A binder for this site on bacteriohemerythrin from Dongshaea marina had to cover a helical surface of mixed chemistry. Aliphatic side chains and tyrosine rings offered nonpolar area to bury, glycines left shallow hollows, and among them lay charged and amide groups that are costly to strip of water without a new partner.

Target sequence: MHRLIQWDQASMGLDIELIDHQHQRLVEIINQLSELTEPENNDPVEFGIILGYIADYAYYHFQTEELYFDKYDYPDKEAHKAEHKYYIDKCKELISAYNKSNEDQQLAISLLTFLSDWLTHHICGSDRQFAPWLREHGLR

The starting minibinder, 81 residues long: DDDDDDERERTRAALERLYEALERGVISDGQWADLFRLIDRRLFGEPIPPDPPLPPGPFYNPEYYYRLMAEFIRRELAALD

Co-folded model of the target and the binder:
């Protein structure tokens, strides 16, 4: 079993359909990246493509959340936007280092660990703070 | 069988057009959506409802990323043989 993250509805579900969908897609992408680091499945080209894809998908996901924050005037939106910016900037730094390393396996594992830890913190922590506000305004 | 061969040839033509666009660095929004759909298919299988076309993000235009995308398309073309 190559599942780095197991989806747990109790700790991860926000009961906001679009956001939960995007979170579950992010989880699946991370798990597939993890699979590509296994010796029998190692493929640096696919890893690099999917790494770029998850970075762009995460940016798209943050835009979705920030649109909802603005639409419903979430009180702590600036703090959440700053958190999103931090992760995007860090992701750019790590991807650049990975690319310059000629796809080094240790950097791939470090980057995957960062993405996994970040996503878990995002879903289980920061996003759970805004979920009651958005649901109160009718987001399902 | 004849439907399968026709589908393979349509897929090949579409992939060849995407590959040429990547080599020239001139990717339309529609072509970017097609690339995104290929990666979605790789990750999540078929058929799945697509998300909306992914707009260009902060990683859209790095020179390295385009090389990997072109190599990915080349591998998809080879798999059709």
């Amino acid at each position: 079993m190559h599942r780095l993250i197991q989806w747990d509805q109790a700790s991860m579900g926000l009961d906001i359909e679009l956001i939960d969908h995007q979170h579950q897609r992010l989880v699946e992408i991370i798990n597939q990246l993890s699979e590509l680091t296994e010796p029998e499945n190692n493929d640096p080209v696919e890893f690099g493509i999917i790494l770029g894809y998850i970075a762009d998908y995460a940016y798209y996901h943050f835009q979705t959340e920030e649109l909802y924050f603005d639409k419903y005037d979430y009180p702590d939106k600036e703090a959440h936007k700053a958190e999103h910016k931090y992760y995007i900037d860090k992701c750019k730094e790590l991807i650049s280092a990975y690319n310059k390393s000629n796809e080094d396996q240790q950097l791939a594992i470090s980057l995957l660990t960062f993405l996994s830890d970040w996503l878990t913190h995002h879903i289980c922590g920061s996003d759970r703070q805004f979920a009651p506000w958005l649901r109160e305004h009718g987001l399902r | 069988d004849d439907d399968d061969d026709d589908e393979r040839e349509r897929t090949r033509a579409a992939l060849e057009r995407l590959y040429e666009a990547l080599e020239r660095g001139v990717i339309s929004d529609g072509q970017w959506a097609d690339l995104f759909r290929l990666i979605d298919r790789r990750l999540f299988g078929e058929p799945i409802p697509p998300d909306p076309p992914l707009p260009p993000g902060p990683f859209y235009n790095p020179e390295y990323y385009y090389r990997l995308m072109a190599e990915f398309i080349r591998r998809e073309l080879a798999a059709l043989d």

The binder met the target with its second helix, its third helix and the loop between them. All structures and binding changes described here were computed, and none was observed in an experiment.

The first design combined Y64E and Y65N in the third helix, and predicted binding was essentially unchanged. The tyrosines had rested against target Asn99 and Gly52, respectively. Glu64 only grazed target Ser96, but Asn65 hydrogen-bonded to target Asn99, so polar contact may have offset the lost rings. The starting design remained the running best.

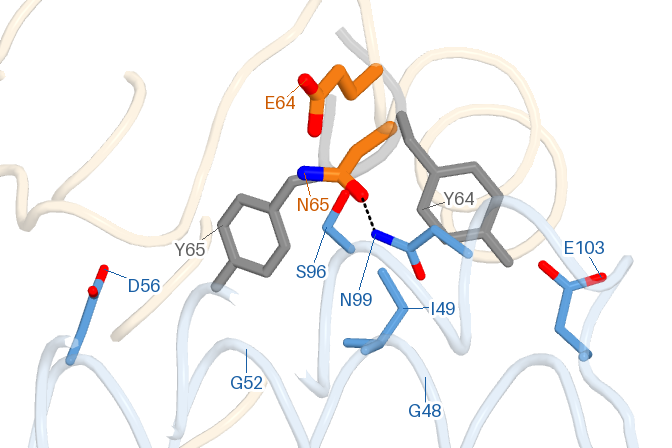
Y64E and Y65N near target Gly52, Ser96 and Asn99, with old side chains gray, new ones orange and target residues blue. Here and below, any dashes link polar atoms that lie close in one sampled model; a bond that most other predictions lack is treated as absent in the text.

L43I, in the second helix, was predicted to be tolerated but was not retained. Isoleucine touched the same target residues as leucine (Ile29, Gln32, Ile50 and Tyr53) and kept the backbone hydrogen bond to Gln32. Either branching pattern apparently fitted.

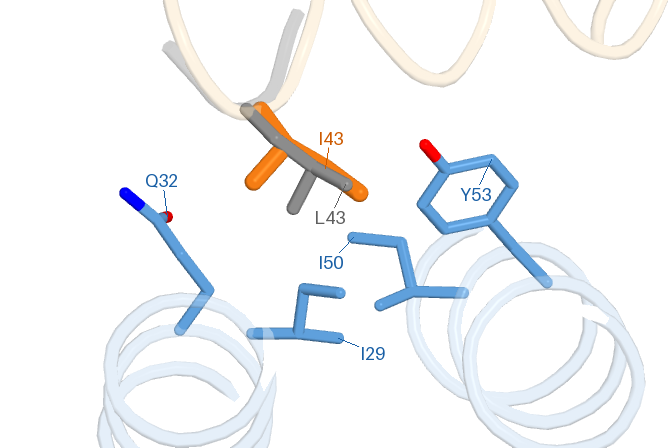
L43I among target Ile29, Gln32, Ile50 and Tyr53.

With P52R in the loop, predicted affinity stayed level. Proline had skimmed target Tyr60, whereas arginine reached target Leu18. The binder shifted, its Arg75 gaining a salt bridge to target Glu46 while its Asp51 lost bonds to target His21 and Arg25. The change was set aside.

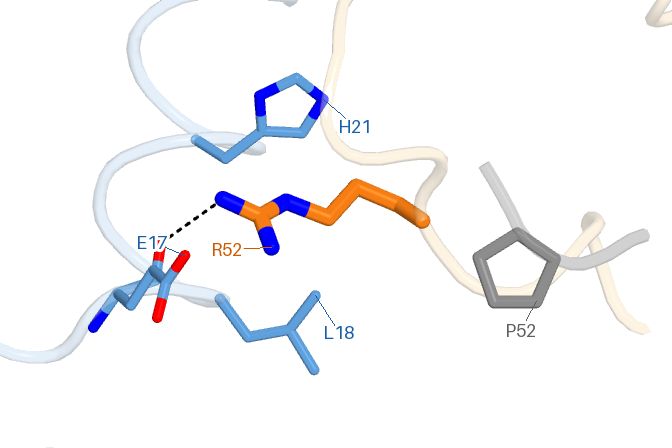
P52R near target Leu18 and His21, with the old binder laid onto the new pose.

P58M in the loop and L68F in the third helix together improved predicted binding. Methionine kept proline's contact with target Tyr59 and traded target Lys92 for Ile88. Phenylalanine covered target Val45, Gly48 and Ile49, as leucine had, and extended to Glu103. A flat ring plausibly suited the hollow over the glycine, although the pose also moved and neither change was isolated. This became the running best.

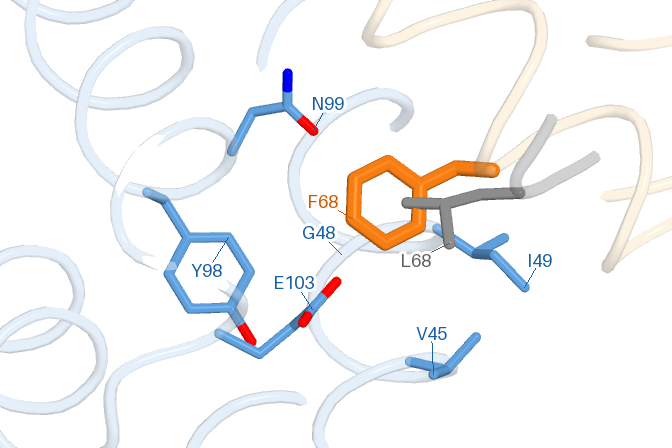
L68F beside target Val45, Gly48, Ile49 and Glu103.

The loop change L54M made no appreciable difference to predicted binding and was dropped. Both side chains lay against target Tyr60, one nonpolar group seemingly standing in for another.

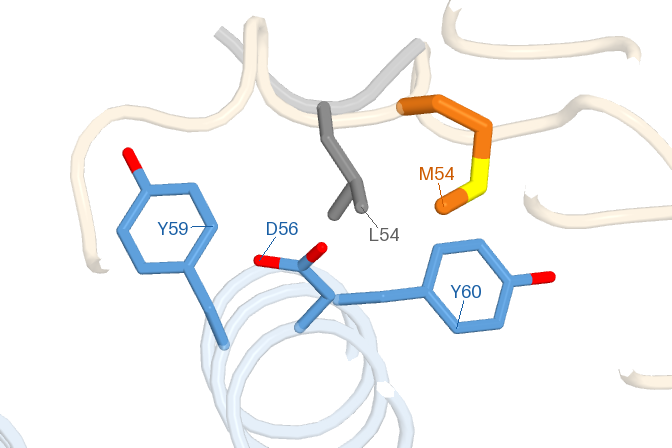
L54M near target Asp56, Tyr59 and Tyr60.

I48P in the loop, with Y65F in the third helix, was predicted to be tolerated. Binder position 48 met the target only faintly before and after. Removing the hydroxyl of binder Tyr65 ended a hydrogen bond to target Asp56, suggesting that this bond was worth little more than hydration. Neither change was kept.

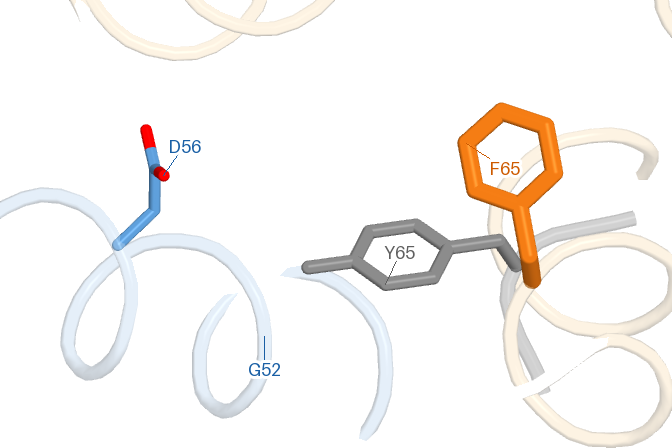
Y65F near target Gly52 and Asp56.

Predicted affinity increased with Y60F in the loop and F72W in the third helix. Binder Tyr60 had made no lasting contact, but phenylalanine settled against target Lys92. Tryptophan preserved the contact with target Ile49 and hydrogen-bonded to target Glu46, using a ring NH that phenylalanine lacks. Either change could have contributed, and both entered the running best.

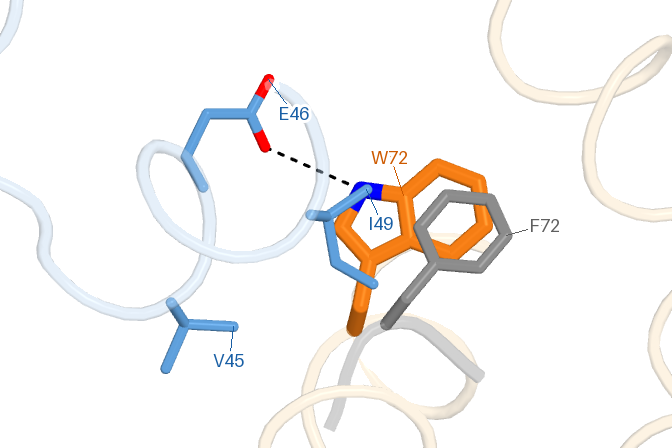
F72W beside target Val45, Glu46 and Ile49.

A design carrying L43I and F68E was predicted to bind far more weakly and was discarded. Ile43 added contacts with target Gln32 and Ile50. Glu68, however, gave up the ring's contacts with target Gly48 and Ile49 and brought a negative charge close to target Glu103. Since L43I had been tolerated earlier, lost packing and repulsion at position 68 were the likelier causes.

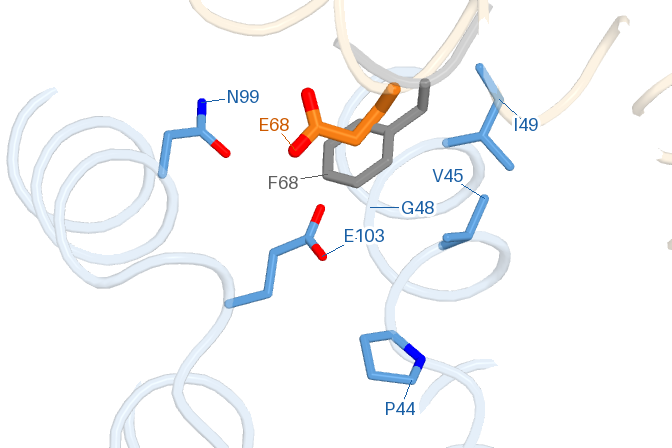
F68E near target Gly48, Ile49 and Glu103.

F68R and M69Y, both in the third helix, reduced predicted binding and were not adopted. Arginine formed a salt bridge with target Glu103 and still touched Gly48, while tyrosine took over its contact with target Ile49, which methionine had only brushed. The pose shifted, and binder Phe36 left target Asp56 and Tyr57. A complementary charge was apparently not enough to offset the rearrangement.

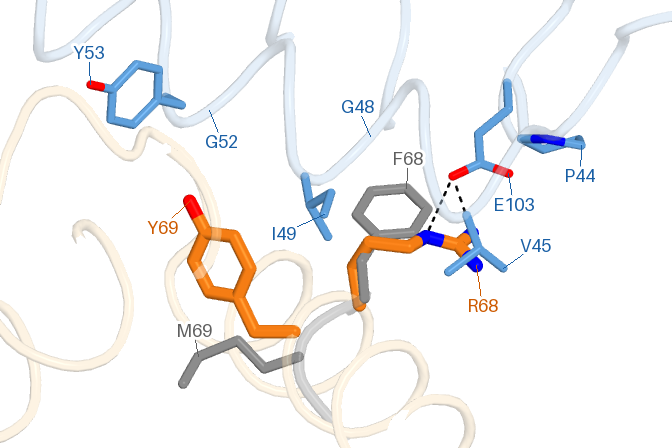
F68R and M69Y near target Gly48, Ile49 and Glu103.

When F59Y in the loop accompanied R67M in the third helix, predicted binding was about the same. Tyrosine loosened the ring's contact with target Asp56. Arginine had hydrogen-bonded to target Asn99 and Asn102 and paired with Glu103, whereas methionine merely leaned on Asn99. Gains elsewhere, including binder Phe60 against target Ile95, may have compensated. The running best stood.

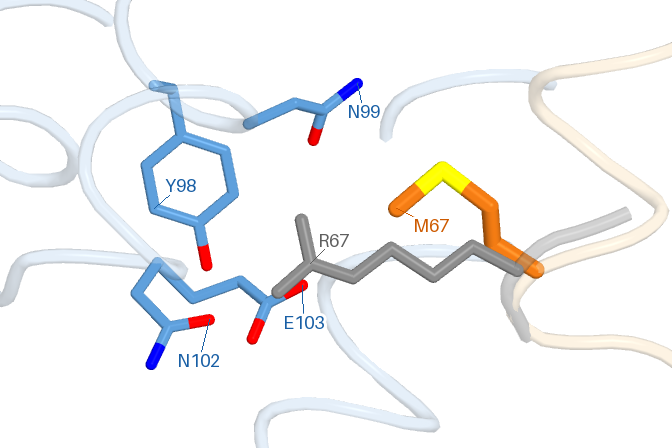
R67M near target Asn99, Asn102 and Glu103.

F36N in the second helix and R75G in the third were predicted to be severely damaging. Phenylalanine had covered target Tyr53, Asp56 and Tyr57, and arginine had paired with target Asp43 beside Val45. The variant could not be placed reliably, so its contacts were unknown. Losing either the ring or the ion pair could have mattered, and glycine also tends to weaken helices. Both changes were rejected.

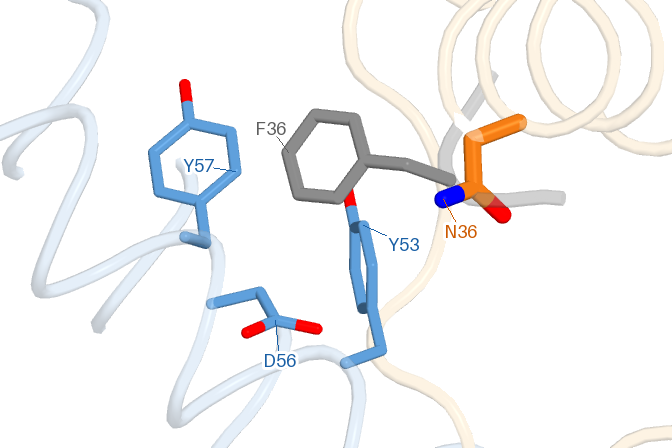
F36N near target Tyr53, Asp56 and Tyr57, with the variant laid onto the earlier pose.

With F44D in the second helix and Y64N in the third, predicted affinity decreased sharply, and the pair was discarded. Phenylalanine had lain across target Arg25, Glu28 and Ile29. Tyrosine had hydrogen-bonded to the backbone of target Gly48 and touched Leu51, Gly52, Ile95 and Asn99. No trustworthy pose emerged. The earlier tolerance of Y64E cast some suspicion on F44D, but binder Tyr64 had been much less engaged then.

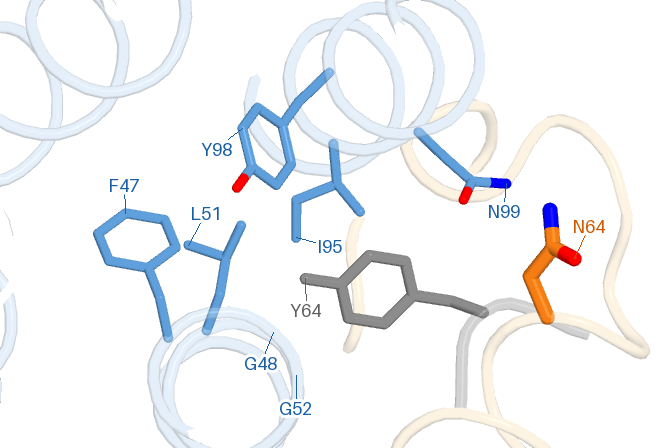
Y64N near target Gly48, Gly52, Ile95 and Asn99, with the variant laid onto the earlier pose.

M58P, which restored the original loop proline, was predicted to be advantageous and gave a new running best. Methionine had touched target Asp56, Tyr59 and Tyr60, while proline scarcely reached Asp56. Yet binder Phe59 and Leu43 regained backbone hydrogen bonds to target Asp56 and Gln32, respectively. Proline's restricted backbone may have helped position the loop in this design.

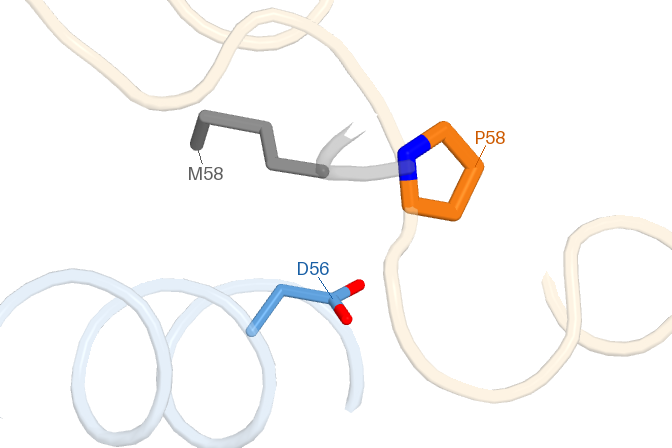
M58P near target Asp56, with the old binder laid onto the new pose.

L54M together with F68L greatly reduced predicted binding, and neither was kept. Methionine made fuller contact than leucine with the target's tyrosine patch, and Leu68 added target Val45 to Gly48 and Glu103. These local contacts did not explain the decline, but binder Phe60 lost target Ala55 and Ile88. The earlier neutrality of L54M pointed tentatively to the missing ring at position 68.

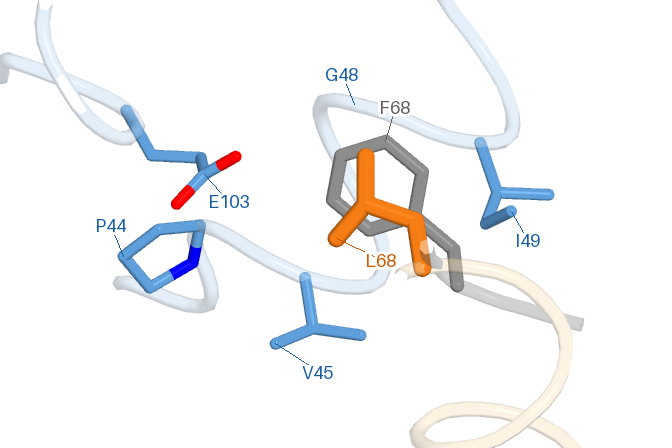
F68L beside target Val45, Gly48 and Glu103.

F60W in the loop and R75L in the third helix were expected to hurt considerably. Phenylalanine had nestled among target Ala55, Asp56, Tyr59, Ile88 and Lys92, whereas tryptophan, perhaps too bulky, hardly reached Asp56. Leucine could not maintain the salt bridge to target Asp43, and binder Trp72 lost its hydrogen bond to target Glu46. The running best was retained.

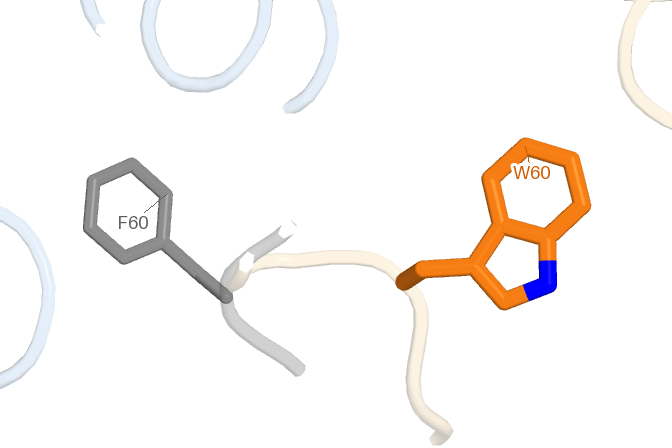
F60W, with the old binder laid onto the new pose and no target residue close enough to draw.

The design with P53V in the loop and F68T in the third helix was predicted to bind much more weakly and was set aside. Valine lost proline's slight contact with target Tyr60. Threonine touched target Val45, Gly48 and Ile49 and hydrogen-bonded to Glu103, but the pose moved and binder Phe60 again left target Ala55 and Ile88. A smaller residue at 68, or a looser loop, may have unsettled the fit.

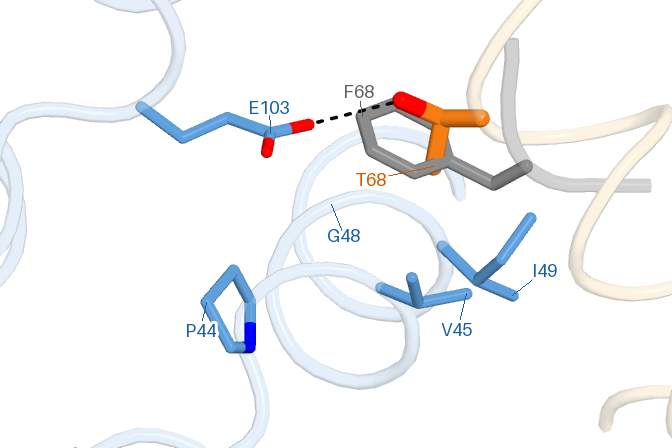
F68T beside target Val45, Gly48, Ile49 and Glu103.

E46I in the loop and R67Q in the third helix caused a large decrease in predicted affinity. Binder position 46 had no persistent target contact in either form. Glutamine lost arginine's bonds to target Asn99 and Glu103, and the pose shifted. Because R67M had been tolerated earlier, those bonds alone did not readily account for the result. Neither change was adopted.

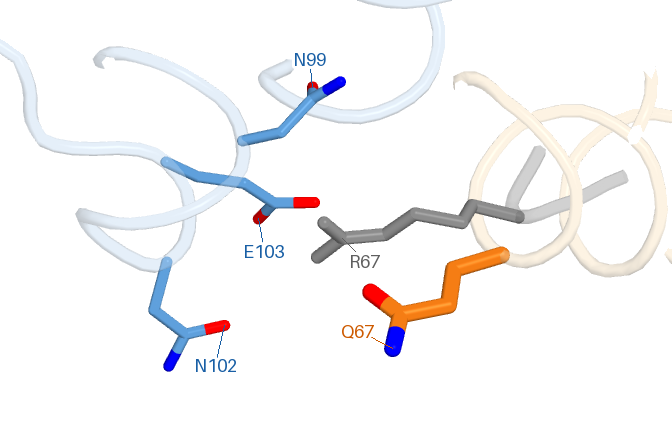
R67Q near target Asn99, Asn102 and Glu103.

The best design overall was the one produced by M58P. It differed from the start by Y60F, L68F and F72W, had a confidently modelled interface, and was predicted to bind far more tightly.

Final sequence: DDDDDDERERTRAALERLYEALERGVISDGQWADLFRLIDRRLFGEPIPPDPPLPPGPFFNPEYYYRFMAEWIRRELAALD

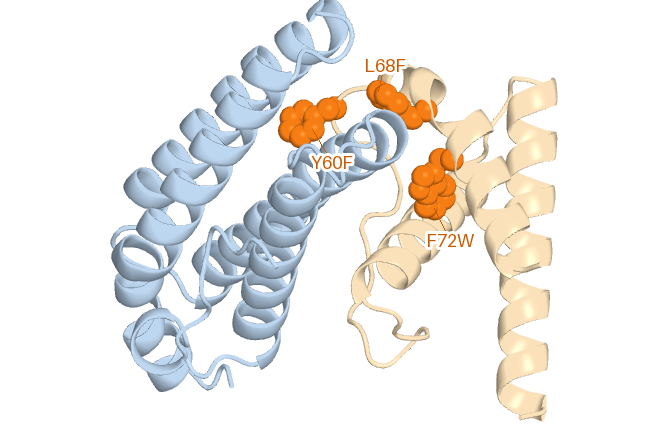
The final complex, with the target pale blue, the binder pale orange and side chains that differ from the start as orange spheres.

The predictions favored aromatic rings at several separate patches: binder Phe68 over target Gly48, Phe60 between target Ala55, Ile88 and Lys92, and Trp72 against target Ile49 with a hydrogen bond to Glu46. Binder Phe36 and Phe44, with leucine or isoleucine at 43, covered the region around target Tyr53 and Ile29, while binder Tyr64 lay over target Gly48 and Gly52. Proline was preferred at loop position 58 once the surrounding rings were in place. Salt bridges completed the interface, notably from binder Asp40 and Asp51 to target Arg25, and from binder Arg75 to target Asp43.

The predictions disfavored designs with charged or smaller residues at binder position 68, tryptophan at 60, small polar residues at 36 or 44, or no arginine at 75. Those changes all came in pairs, so the individual assignments remained inferences. Positions 52, 54 and 65 appeared more forgiving. On the whole, the modelled site rewarded well-fitted rings and a properly seated loop more consistently than added polar contacts.